Recognition of a putative pterin-4-alpha-carbinolamine dehydratase by a minibinder

The binder covered a surface of this putative dehydratase formed by a helix, the edge of the neighbouring sheet and nearby loops. One binder helix lay against the target helix, and a binder strand paired with the exposed edge. All structures and binding outcomes described here were computed, and none was measured.

Target sequence: MSELASKKCVPCQVGVLPLKGSALKELQKHLRGWDVIEEHHLYKTFKFPDFKTALTFTNKVGEIAEEQGHHPQICLTWGKVEIKVYTHKIQGLTESDFILAAKIDAIG

Starting binder sequence: MSRAERMIEAIAEVFGEENAEKFREIYESAKEGEVAVFKFEHNGFAVIIFMIKDEDDAYIMIGDPDDPEEFEREAEEWFRENV

Predicted complex (target, then binder):
Amino acid sequence: MSELASKKCVPCQVGVLPLKGSALKELQKHLRGWDVIEEHHLYKTFKFPDFKTALTFTNKVGEIAEEQGHHPQICLTWGKVEIKVYTHKIQGLTESDFILAAKIDAIG
Amino acid sequence: MSRAERMIEAIAEVFGEENAEKFREIYESAKEGEVAVFKFEHNGFAVIIFMIKDEDDAYIMIGDPDDPEEFEREAEEWFRENV
Repeated sequence: MSELASKKCVPCQVGVLPLKGSALKELQKHLRGWDVIEEHHLYKTFKFPDFKTALTFTNKVGEIAEEQGHHPQICLTWGKVEIKVYTHKIQGLTESDFILAAKIDAIG
Repeated sequence: MSRAERMIEAIAEVFGEENAEKFREIYESAKEGEVAVFKFEHNGFAVIIFMIKDEDDAYIMIGDPDDPEEFEREAEEWFRENV
């Protein structure tokens, strides 16, 4: 389990600026296979053998999101779950986005 | 078991029998070539299902309901652009 996955997500405060450049690259090192898109969001695709296993995984992601108070956008279809993580209030990335992504990696 | 029945069973297990039955009704009433939309809330999440009759397939979008109209618009745009 990465050190990032052991941390807790923190609510984004007004006036916080999105992370950019080397800060994003440093945090990304703690993740497994997540892309940083346009310095705006994290993205990863998870593959499964069928619809039920994809949906079951999605439910586990939802449980983490509720616990952390930080919610991803999820698109699920047969055998595939796509997850997009960013901080909506600032339209960009914070450490909490990377913490959530690391916790999602730890599911399986 | 058919592809549609497996989807309905999974939806029942995760989102409950009431939502699975509504999904079944939409699936059974849909015509060839139709994409049907089913929206609900579950455990504090907004959920939108796009059902594609011809392929016995569905895309499930899940997001925070803080602004449900914005989420719905973004989900519909995503579906149009990616499917």

Each mutant was made from the running best, initially the starting binder, and compared with it. Changes always refer to the binder.

1. The mutant combined R3L, F45K, I62L and D64T. R3 had touched target W78, F45 had covered target G62, E66 and H71, I62 had paired with the backbone of target I74, and D64 had hydrogen-bonded to target H71. The predicted verdict was greatly reduced binding. No reliable bound arrangement emerged, so no single change could be blamed.

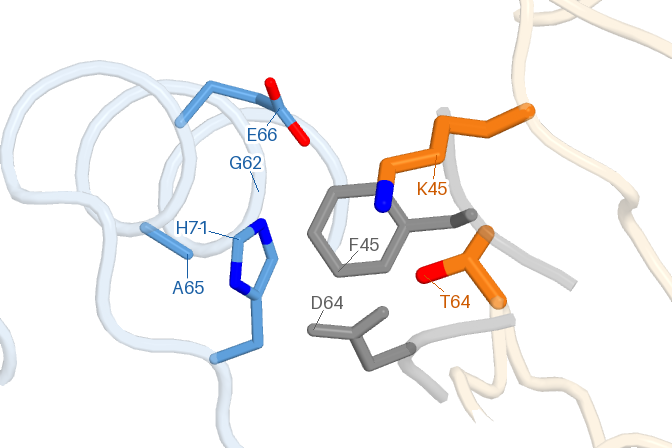
F45K and D64T, laid onto the earlier pose near target G62, A65, E66 and H71, with old side chains gray, new ones orange and target residues blue. These views use one predicted model apiece and draw its polar contacts as dashes; only those that persist from model to model count as bonds in the text.

2. A10I altered a helix residue touching target F51 and K52, and I60A a strand residue against target F51 and L76. In the prediction, this mutant was a far worse binder than the running best. A60 kept the backbone pairing, but neither new residue reached target F51, suggesting that this aromatic ring needed close hydrophobic cover.

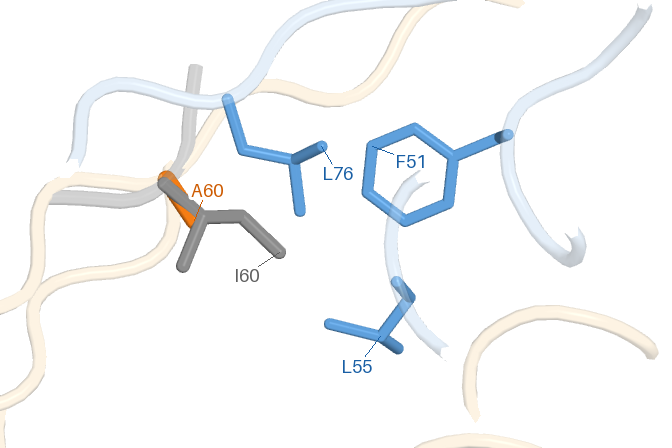
I60A with target F51, L55 and L76.

3. R3F replaced the arginine against target W78, and E74H a glutamate that grazed target Q73 and H88. Once both were introduced, the modelled interaction weakened sharply. F3 still met target W78, though binder M7 no longer did, and H74 made only glancing contact. These shifts did not clearly explain so large a loss.

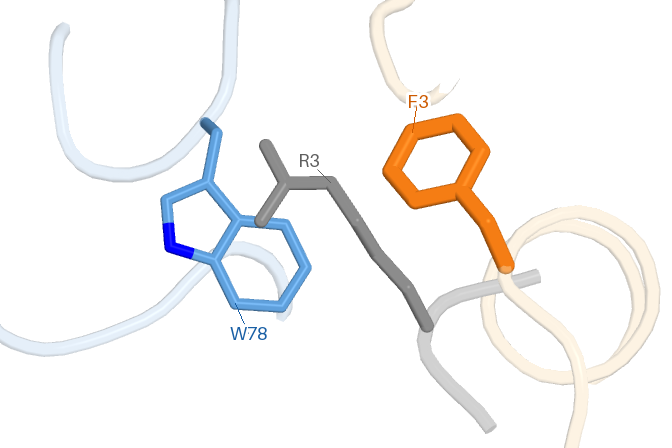
R3F with target W78.

4. H42Y and N43K changed a residue with no lasting target contact and one that brushed target E66. The mutant was expected to bind on par with the running best. Both new side chains remained peripheral, which probably explained the indifference.

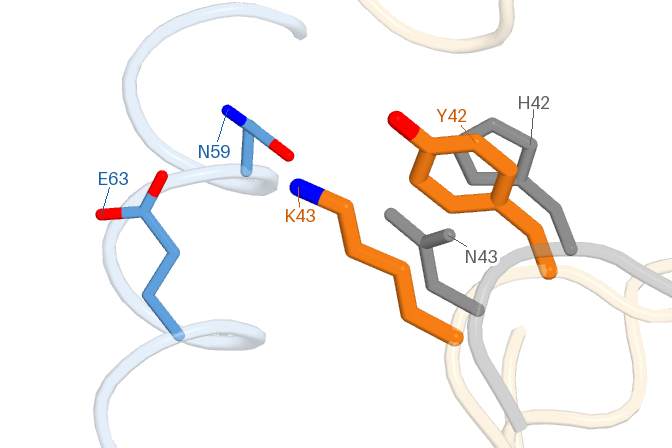
N43K and H42Y near target N59 and E63.

5. I11M changed a helix residue that scarcely reached target F51 and L55, and D67Y a loop residue with no stable partner. The computed verdict was improved binding, and both changes were carried forward. M11 settled against target F51 and Y67 against target H88, while binder E70 gained a hydrogen bond to target Y86. The flexible methionine and broad ring may each have filled unused space.

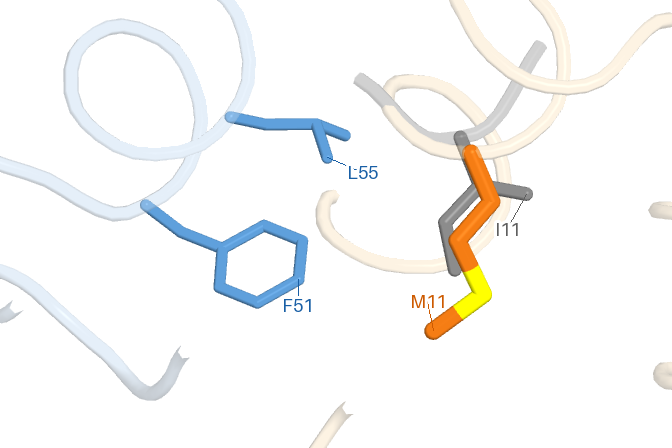
I11M with target F51 and L55.

6. F15Y and Y59M altered residues lying against target L55 and T77, respectively. This mutant was predicted to be about as good a binder as the running best. Y15 kept its contact and M59 additionally reached target C75, but binder A58 lost its backbone bond to target T77. Gains and losses perhaps cancelled.

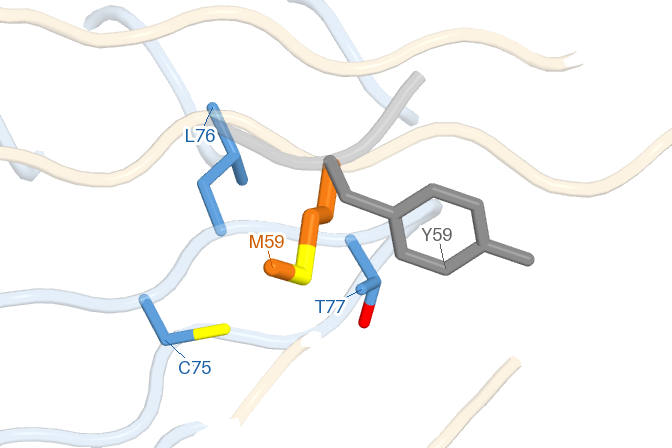
Y59M with target C75, L76 and T77.

7. Y67K replaced the ring on target H88, and E74K a glutamate that now touched target Q73 and hydrogen-bonded to target Y86. With these lysines in place, the predicted interaction weakened greatly. K67 found no regular partner, and although K74 bonded to target H88, binder E70 lost its bond to target Y86. Lost ring packing and positive charge near target K84 were plausible causes.

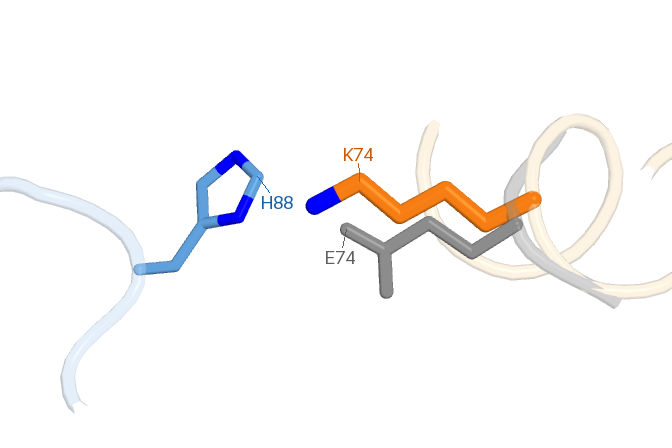
E74K with target H88, the old binder laid onto the new pose.

8. Y27K and S29K lay in the second binder helix, out of regular contact with the target. Binding was expected to match that of the running best. Neither lysine engaged the target, so the added charge was probably too remote to matter.

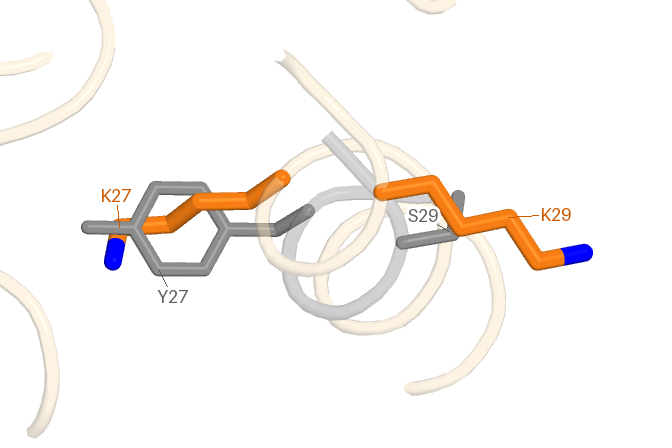
Y27K and S29K, with no target residue close enough to draw.

9. E13I replaced the salt-bridge partner of target K52, and M61L a strand residue against target C75. The modelled verdict was reduced binding. L61 retained its contact, whereas I13 only skimmed the lysine and could not balance its charge, making the missing salt bridge the likelier cause.

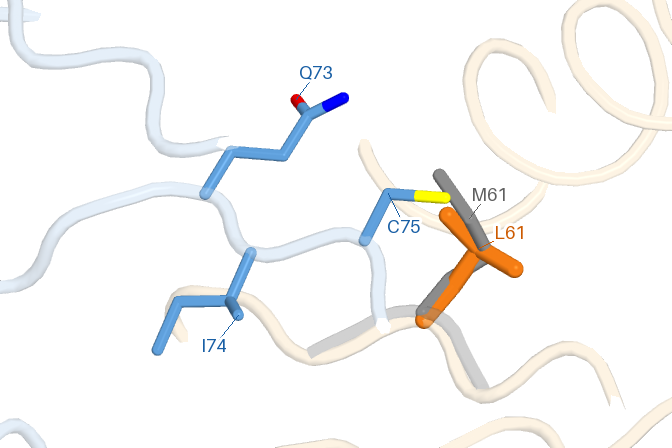
M61L with target Q73, I74 and C75.

10. I60V shortened the side chain against target F51 and L76, and E74F replaced the glutamate at target Q73 and Y86. By computation, the mutant bound about as well as the running best. V60 still reached target F51, unlike the earlier alanine, so a branched hydrophobic residue apparently sufficed. F74 rested on target Q73 and I74, perhaps offsetting the lost hydrogen bond.

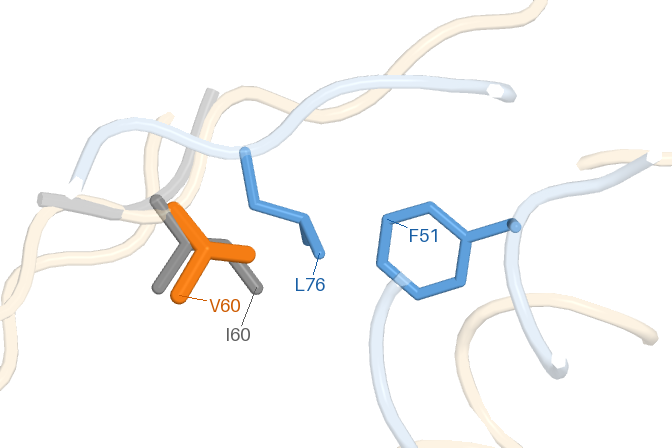
I60V with target F51 and L76.

11. M7K changed the methionine between target F51 and W78. W78L changed the binder's own tryptophan, which touched target C75 and hydrogen-bonded to target E82. After both substitutions, the computed interaction was much weaker. K7 no longer met target W78, L78 could not bond to target E82, and binder F45 lost much of its packing. A charge beside aromatic rings and a lost hydrogen bond could both have contributed.

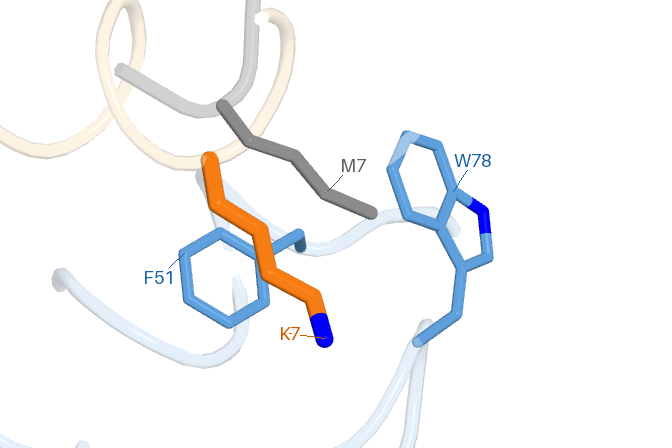
M7K with target F51 and W78.

12. E74Y and W78H revisited the binder's third helix, where the glutamate met target Q73 and Y86 and the tryptophan met target C75 and E82. The mutant was expected to bind more strongly than the running best, and both changes were kept. Y74 spread across target Q73, I74 and K84 and hydrogen-bonded to the backbone of target C75. H78, unlike leucine, preserved the bond to target E82. Rings bearing polar groups seemed to suit this partly polar sheet.

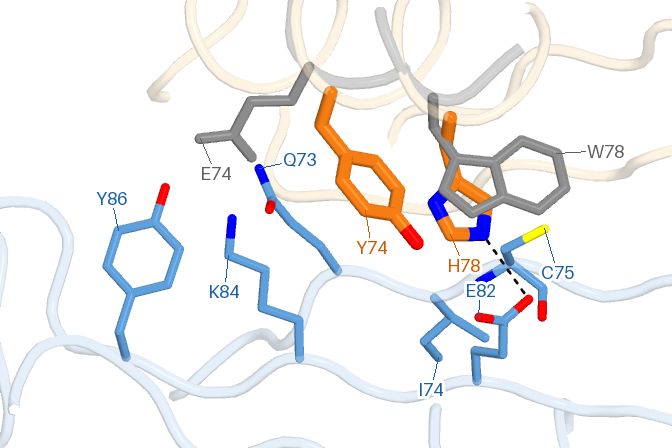
E74Y and W78H with target Q73, I74, C75, E82, K84 and Y86.

13. E13I again replaced the partner of target K52, now with A58D, at a residue whose backbone bonded to target T77. The predicted verdict was severely reduced binding. The salt bridge disappeared, while D58 kept the backbone bond. Since the loss exceeded that of the earlier E13I mutant, a carboxylate near target F51 and W78 may have added a penalty.

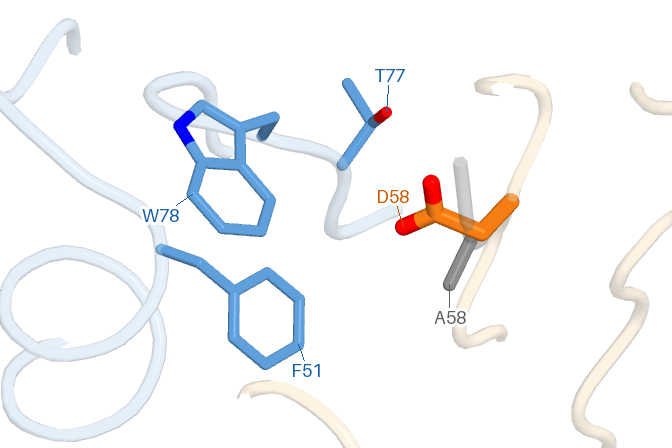
A58D with target F51, T77 and W78.

14. I26M, S29K and V83Q changed residues without lasting target contacts, and N43R one that brushed target E66. This mutant was modelled as a better binder than the running best, and all four changes were retained. R43 only grazed target N59 and E66, and the others stayed clear. The contacts did not account for the gain.

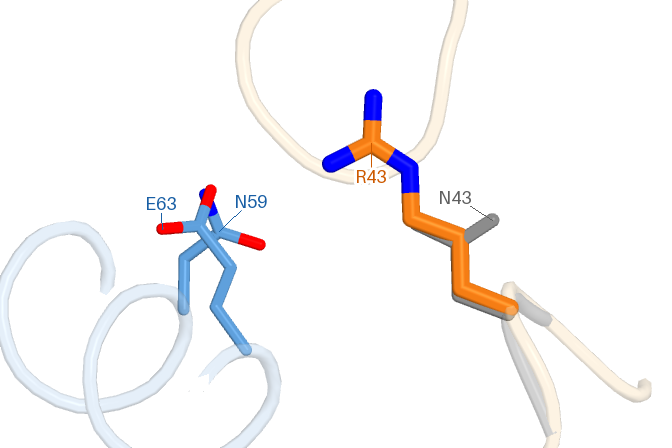
N43R near target N59 and E63.

15. A10R, M11Q and V14E changed the helix face against target F51, K52, L55 and N59, and Y74K the ring over target Q73, I74 and K84. Once these were introduced, the predicted interaction weakened drastically. R10 brought a like charge beside target K52, Q11 lost hold of target F51, and K74 made only slight contact. E14 hydrogen-bonded to target N59, apparently too little to repay the lost nonpolar packing.

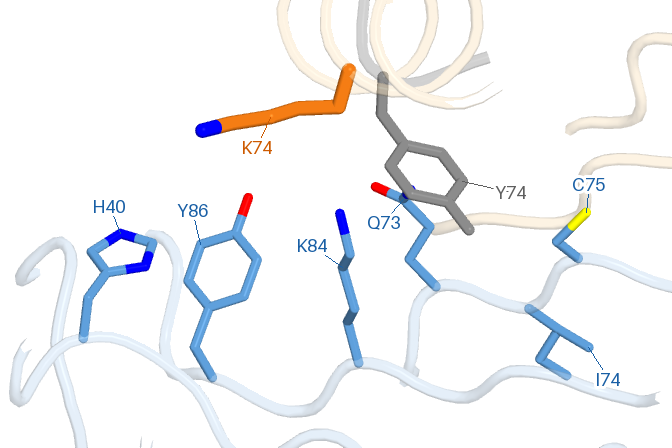
Y74K with target H40, Q73, I74, C75, K84 and Y86.

16. D54G altered a loop residue with no regular partner, and Y74E restored glutamate in place of the ring over target Q73, I74 and K84. The mutant was expected to bind more weakly than the running best. E74 formed a salt bridge with target K84 and a hydrogen bond to target Y86, but lost target I74. Broad packing may have outweighed charge pairing here, though glycine could also have loosened the loop.

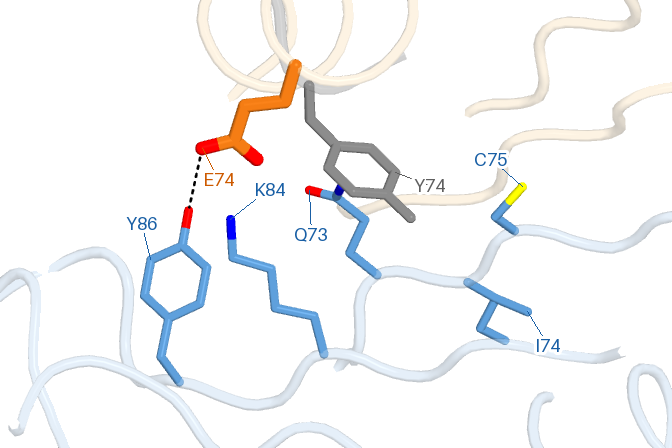
Y74E with target Q73, I74, C75, K84 and Y86.

17. F15Y altered the ring against target L55, and H42D a strand residue with no persistent contact. The computed verdict was much reduced binding. Y15 gained a hydrogen bond to target N59, which binder V14 ceased to touch, and D42 remained unengaged. F15Y had been tolerated in an earlier mutant, so suspicion fell on the aspartate, but the contacts gave no clear explanation.

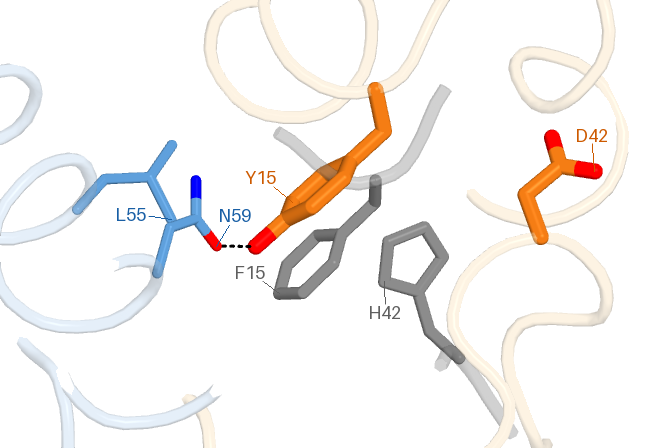
F15Y and H42D with target L55 and N59.

The overall best was mutant 14, predicted to bind far better than the starting binder. It carried I11M, I26M, S29K, N43R, D67Y, E74Y, W78H and V83Q.

Final binder sequence: MSRAERMIEAMAEVFGEENAEKFREMYEKAKEGEVAVFKFEHRGFAVIIFMIKDEDDAYIMIGDPDYPEEFERYAEEHFRENQ

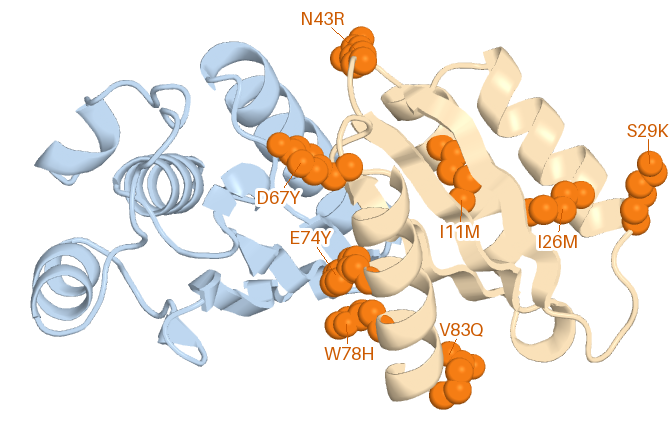
The final complex, with the target pale blue, the binder pale orange and the changed side chains as orange spheres.

The predictions favored nonpolar cover for target F51, L55 and W78, supplied by binder M7, A10, M11, V14, F15 and a branched residue at 60, with binder E13 paired to target K52. Binder residues 58, 60 and 62 held the target's sheet edge through backbone hydrogen bonds, and binder F45 lay over target G62, A65 and H71. Farther along, the favored designs had binder Y67 on target H88, binder E70 bonded to target Y86 and H88, tyrosine at binder 74, and a ring able to bond to target E82 at binder 78.

Because changes always came in combination, individual assignments remained inferences. The predictions nevertheless argued against new charges around target F51, alanine at binder 60, loss of the salt bridge to target K52, and lysine at binder 67 or 74.